Engineer: This site on the disease resistance R13L4/SHOC-2-like LRR domain-containing protein from Phaseoleae mixes greasy side chains with lysines, an arginine and a strand's backbone polar groups. How does a 67-residue minibinder cover the grease while satisfying the rest?

Target: MPKGIEKLTELRVLKGFVIGSSTKTPCKISDLENLKKLEQLNIYIESEDAFQYDEFESLKELSALKHLKISWGVSTANYDVKISLPSNLEKLHLERFPRQNIPRWLKPDMLPLSLKELNISGGKLNNMDHGEIYSKLLWFKILRLKYLKHLNVDPTNLRKLFPSLWYIEIKHVLNYPHFEWRIGED

Starting binder: MFHIRRSEEDGIFTMELYDGDDNLLVVVRIYDDPIELEFIDYGFDDDAFERFVDEILAYLAEREANQ

A model of the two together, with the target as the first chain:
Amino acid sequence: MPKGIEKLTELRVLKGFVIGSSTKTPCKISDLENLKKLEQLNIYIESEDAFQYDEFESLKELSALKHLKISWGVSTANYDVKISLPSNLEKLHLERFPRQNIPRWLKPDMLPLSLKELNISGGKLNNMDHGEIYSKLLWFKILRLKYLKHLNVDPTNLRKLFPSLWYIEIKHVLNYPHFEWRIGED
Amino acid sequence: MFHIRRSEEDGIFTMELYDGDDNLLVVVRIYDDPIELEFIDYGFDDDAFERFVDEILAYLAEREANQ
């Protein structure tokens, strides 16, 4: 772990934070717990052993975090990882997400009320079905789906699945090289 | 071997950590309020990174004293 990073208590943006055992001194999300002013965090998961600890539960300690990006450097299916999103999170970006289905921690009852934007780029996601009957309880307004070659979407069905949306962008998704919708359009 | 470069342009103070082959390892950017850090390459050891952090903290303390 980068010894001394805990001293940078005024840090607001941290990028290039790599977790996983392939580094000689593996970083942990819990090493960031003193960074109470951190507003943006970009995490890169280099290996699957990053999932063997409750690392992602430590995210809830980052009470100022507004923007979170998680990039998967591994292409195999995840274990059932317990991810606890911070309560003030406004934007979530999943890059190369390895699951085919919406995981439990992304279901409407698990999402923080502050979430405004969900961006999913690359990876194995092939449907957006979250299984919730009460999908009108969703709060986020912006959905971006990019480079999802296995995702079979119908934009009309997306609006039914996520009725709170104001904006949808789809780019390089199966059958949709580009699609955009804003509330008030048709 | 490890060395630190400093620059200031357009109101942004930048501190960079390099290895002995001039590969960039870590960047810190300090604006009026926000401090941003990016790890580029984990080729540093604990002593090099701790020294880099100490230099950042020294700059911040000097800036605070000049307000």

Analyst: The starting design pairs its fourth strand with a target strand and lays a loop and a helix over the neighboring surface. All structures and binding effects here are a model's predictions, plausible guesses rather than measurements.

Engineer: With that design as the incumbent, what does E to D at position 50 in the binder's helix do?

Analyst: Computed binding stays level. The shorter acid still rests against target K3 and adds a salt bridge to K7, with no evident benefit. The incumbent stays.

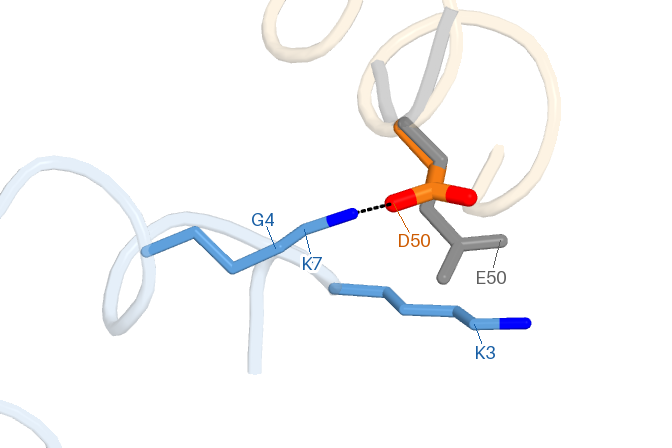
E to D at position 50 near target K3, G4 and K7, with the old side chain gray, the new orange and target residues blue. Only one of the repeated predictions is pictured each time, with dashes for its possible hydrogen bonds; only those that persist from model to model count as bonds in the text.

Engineer: And Y to W at position 42, in the loop?

Analyst: Computed binding hardly moves, so tyrosine stays. It hydrogen bonds to the backbone of target G16 and V18 and lies against V18 and C27. Tryptophan gives up the V18 bond but adds packing on P2 and F17, perhaps an even trade.

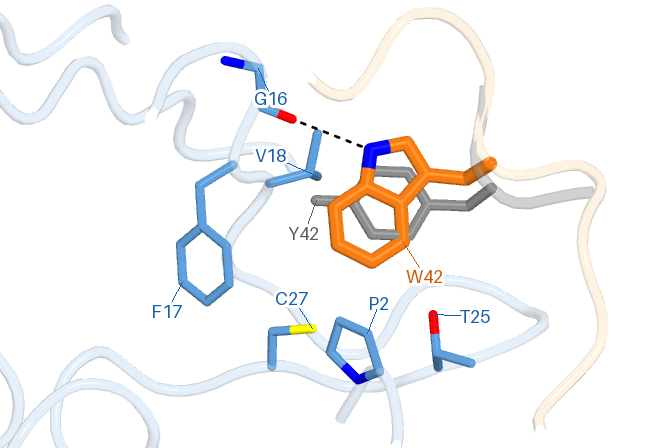
Y to W at position 42, with target P2, G16, F17, V18 and C27.

Engineer: What about F to Y at position 39 with E to P at position 50?

Analyst: Computed binding goes down sharply. Binder F39 nestles among target P2, I5, L14, G16 and F17; tyrosine keeps only L14 of these, and the strand pairing frays. Proline still touches target K3. A hydroxyl may suit that greasy pocket poorly, and proline may distort the helix, but their effects cannot be separated.

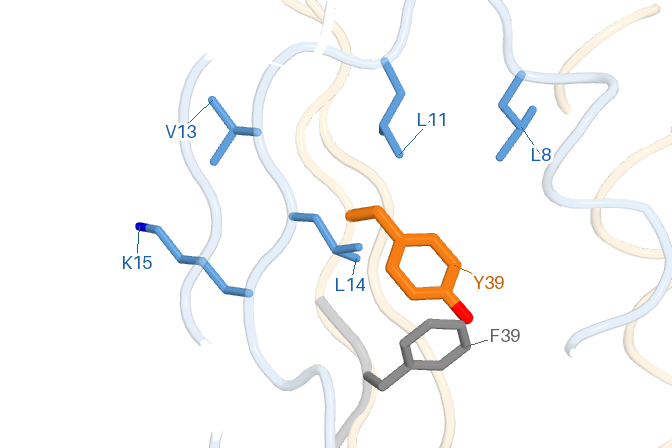
F to Y at position 39, the old binder overlaid on the new pose, near target L11, L14 and K15.

Engineer: M to L at position 15, on the binder's second strand?

Analyst: Computed binding is essentially unchanged. Neither side chain makes lasting contact with the target, and methionine stays.

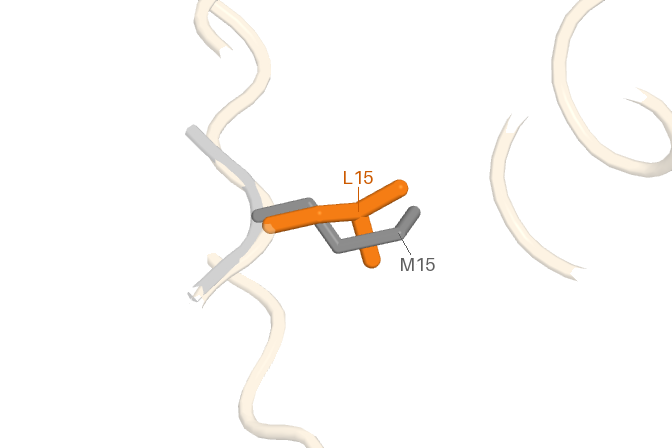
M to L at position 15, with no target residue close enough to draw.

Engineer: How does D to E at position 46 fare?

Analyst: There is no real shift in computed binding. Either acid lies against target K3 from the helix. Nearby, binder E50 gains a salt bridge to target K7 while binder V53 loses touch with it. The incumbent holds.

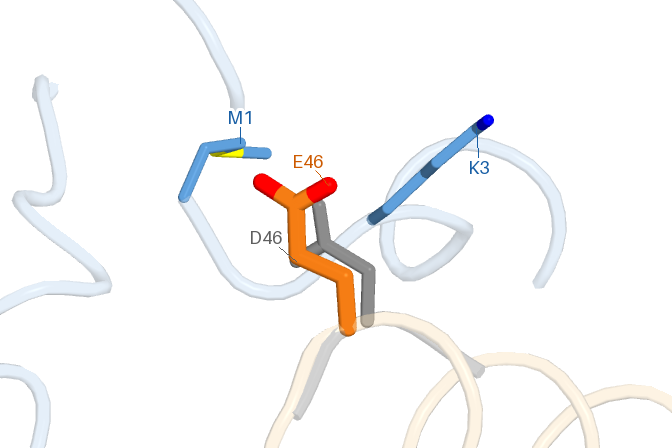
D to E at position 46, beside target M1 and K3.

Engineer: Suppose the variant has I to R at position 35, on the pairing strand.

Analyst: Computed binding goes down a long way. Arginine keeps isoleucine's backbone bonds to target R12 and V13 and its packing on E10 and L11, but puts a positive charge near R12. Repulsion is a plausible cause. Binder L37 also slips off target L14, and binder F39 off target P2, and new contacts elsewhere fail to compensate.

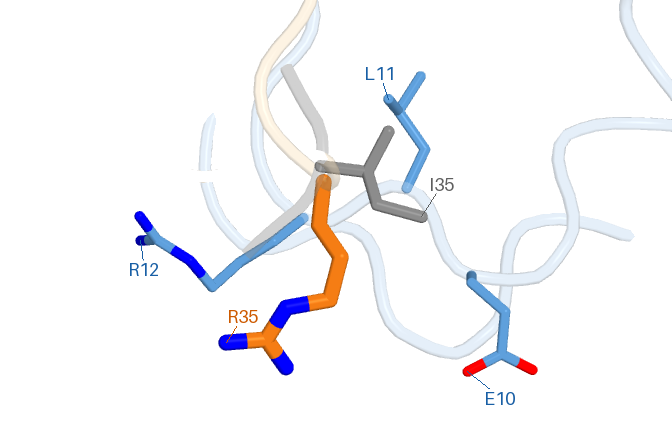
I to R at position 35, with target E10, L11 and R12.

Engineer: What happens with L to Y at position 37?

Analyst: Computed binding goes down steeply, and the model cannot place the binder with confidence. Leucine sits against target L11 and L14 while its backbone pairs with V13 and K15. A large ring with a polar tip probably does not fit there.

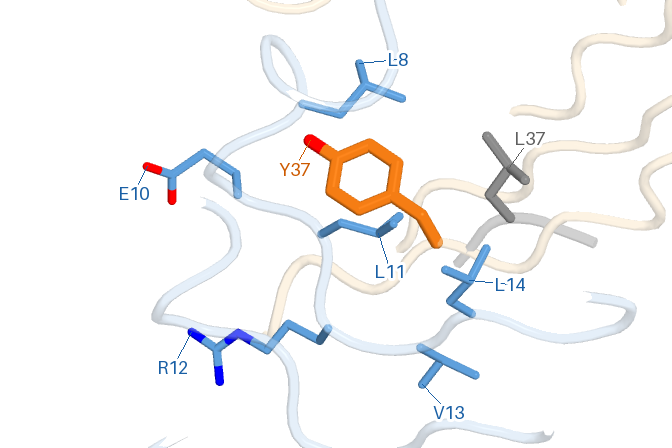
L to Y at position 37, the variant overlaid on the earlier pose, near target L8, L11 and L14.

Engineer: Take F to Y at position 39 together with L to F at position 57.

Analyst: This brings a large drop in computed binding, with no reliable pose to inspect. Binder L57 normally covers target K7 and L8, where a ring could crowd. Both variants with tyrosine at 39 do badly, which casts suspicion on it, though neither isolates it.

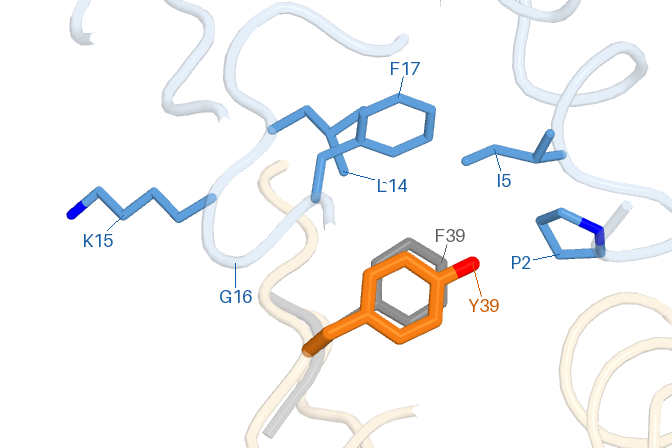
F to Y at position 39, with target P2, I5, L14, G16 and F17.

Engineer: And E to A at position 38 plus F to Q at position 49?

Analyst: Down goes computed binding, by a wide margin, and the placement is again uncertain. In the incumbent, E38 lies along target K15 and F49 covers target P2, K3 and I5. Losing an acid beside a lysine or an aromatic cover over a greasy patch could each hurt.

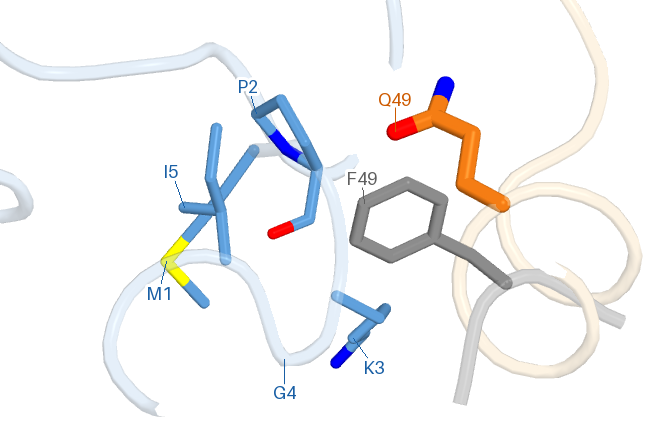
F to Q at position 49, with target P2, K3 and I5.

Engineer: What comes of E to W at position 36 and Y to V at position 42?

Analyst: Computed binding goes down heavily. Tryptophan touches target V13 as glutamate does, but valine loses tyrosine's hydrogen bonds and packing, and binder F44 leaves target P2. The loop seems to need a long reach, although the mutation at 36 may share the blame.

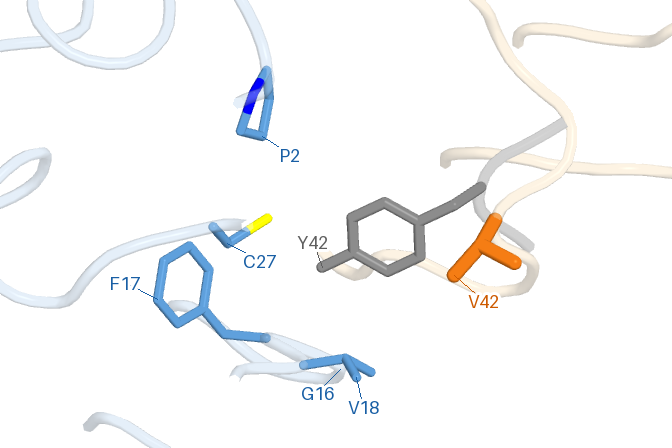
Y to V at position 42, with target G16, V18 and C27.

Engineer: How about E to N at position 36 alone?

Analyst: Computed binding goes down, so glutamate stays. Both residues touch target V13, and the contacts do not explain the loss. Negative charge may be useful along a strand flanked by target R12 and K15.

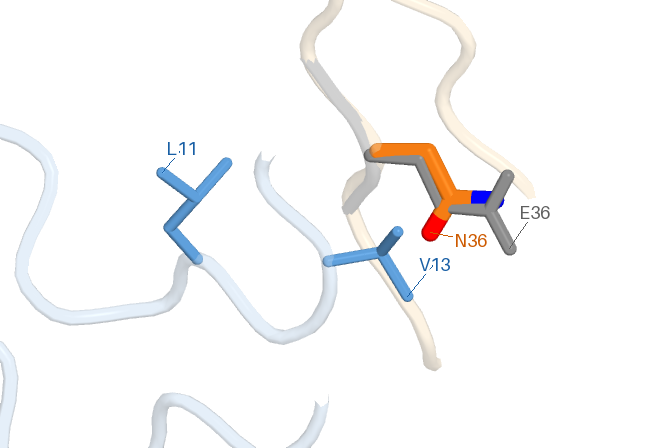
E to N at position 36, near target L11 and V13.

Engineer: What of E to R at position 9 with I to V at position 35?

Analyst: Computed binding goes up, and this variant becomes the incumbent. Position 9, on the binder's first strand, has no steady target contact either way. Valine preserves the packing on target E10 and L11 and the backbone bonds to R12 and V13. The contacts reveal no cause, and neither mutation can take the credit alone.

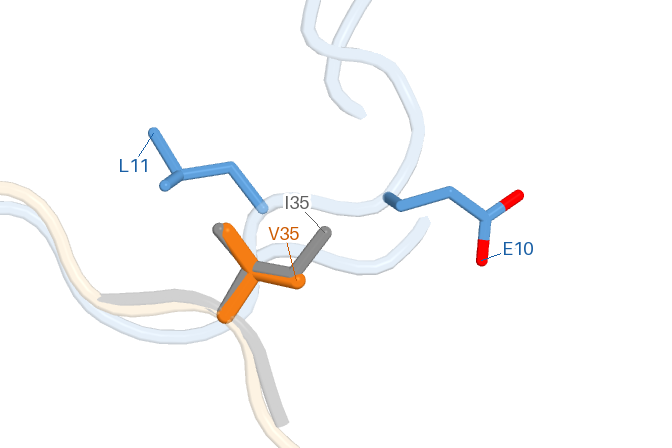
I to V at position 35, with target E10 and L11.

Engineer: On that background, E to L at position 50?

Analyst: Computed binding holds steady, and glutamate is retained. Leucine leans on target K3 too, presumably along the lysine's hydrocarbon stem, so charge appears optional at this position.

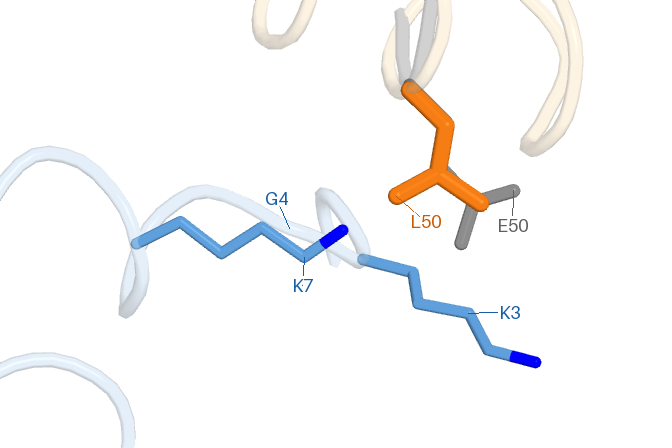
E to L at position 50, near target K3, G4 and K7.

Engineer: Consider L to V at position 37 with F to V at position 44.

Analyst: Computed binding goes down markedly. V37 keeps leucine's contacts, but V44 abandons target P2 and only grazes K24. Binder F39 loses target F17, and binder Y42 loses its bonds to the backbone of target G16 and V18. The smaller side chains may together unsettle the loop.

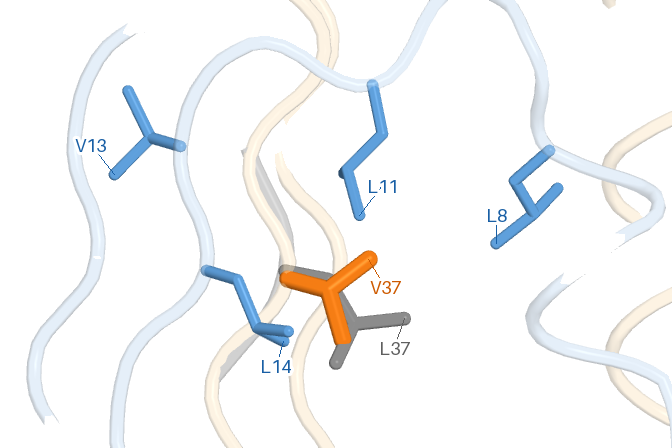
L to V at position 37, with target L8, L11 and L14.

Engineer: E to L at position 36, paired with F to L at position 39?

Analyst: The pair sends computed binding down. L36 still meets target V13. L39 keeps its backbone bond to target K15 and touches G16 and F17, but no longer reaches P2, I5 or L14. Binder L37 and Y42 pick up target I5 and P2, respectively. An underfilled pocket could explain the result, as could losing the acid at 36.

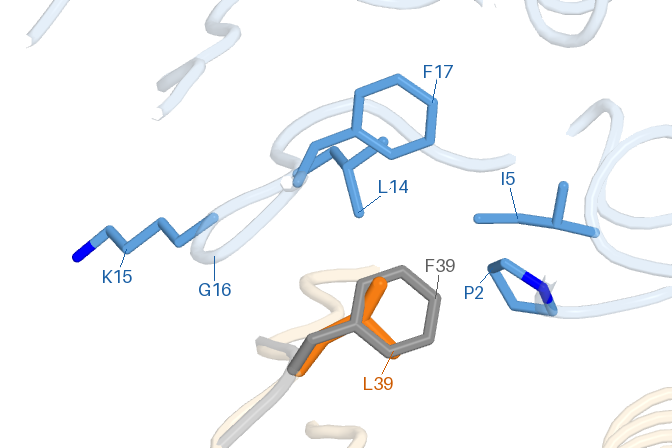
F to L at position 39, with target P2, I5, L14, G16 and F17.

Engineer: What does L to I at position 37 do?

Analyst: Computed binding goes down here. Isoleucine has the same target partners as leucine, yet binder F39 loses target F17, as in the variant with valine at 37. Branching next to the backbone may shift how the strand sits. With tyrosine also faring poorly, leucine's particular shape seems to matter.

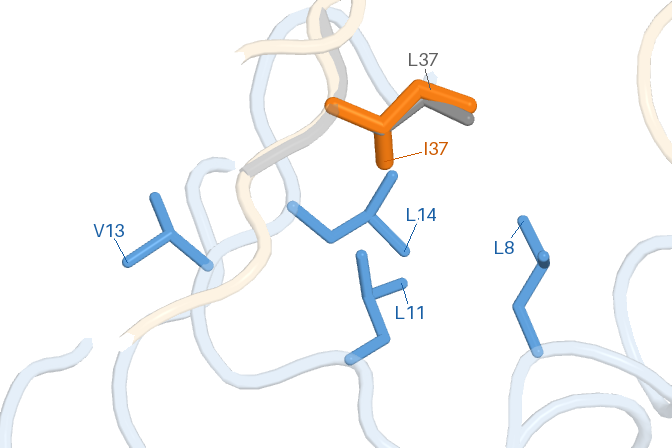
L to I at position 37, with target L8, L11 and L14.

Engineer: And P to N at position 34, where the pairing strand begins?

Analyst: Computed binding goes up, making this variant the incumbent. Proline rests on target R12, whereas asparagine only brushes it, and binder D33 exchanges its salt bridge with R12 for a backbone hydrogen bond. Removing proline's rigid ring may let the strand's end align better.

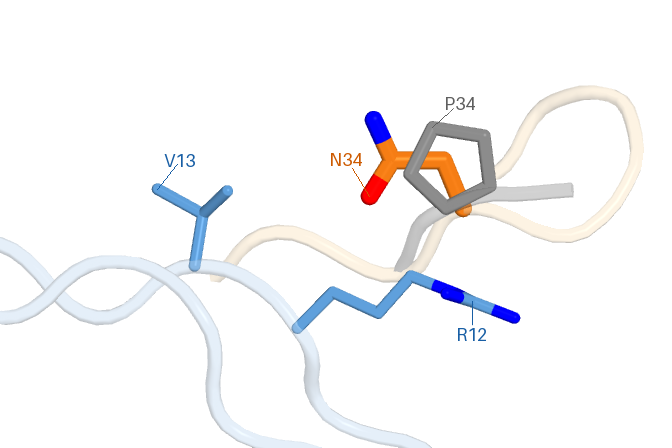
P to N at position 34, with target R12 and V13.

Engineer: Which design comes out best overall?

Analyst: That incumbent, carrying E to R at position 9, P to N at position 34 and I to V at position 35. Its computed binding is far above the starting design's, and its interface is confidently predicted.

Final binder: MFHIRRSERDGIFTMELYDGDDNLLVVVRIYDDNVELEFIDYGFDDDAFERFVDEILAYLAEREANQ

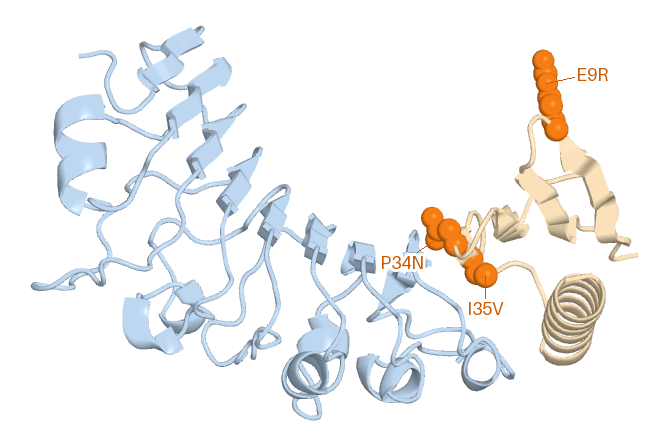
The whole final complex, target pale blue and binder pale orange, with side chains that differ from the start as orange spheres.

Engineer: So what does this target want from a binder?

Analyst: The predictions favor a strand whose positions 35, 37 and 39 pair with the target backbone from R12 to K15. They favor a compact hydrophobic residue at 35, leucine at 37 against target L11 and L14, glutamate at 36, and asparagine over proline at 34. Position 42 suits a large aromatic that can donate a hydrogen bond.

Phenylalanines at binder positions 39, 44 and 49 surround target P2 and look worth keeping, though that evidence comes from paired mutations. The helix covers target K7 and L8 with V53, I56 and L57, while 46 accepts either acid and 50 accepts an acid or leucine.

The predictions argue against arginine at 35 beside target R12, against tyrosine or branching near the backbone at 37, and, less certainly, against tyrosine or leucine at 39, small residues at 42 and 44, and proline within the helix.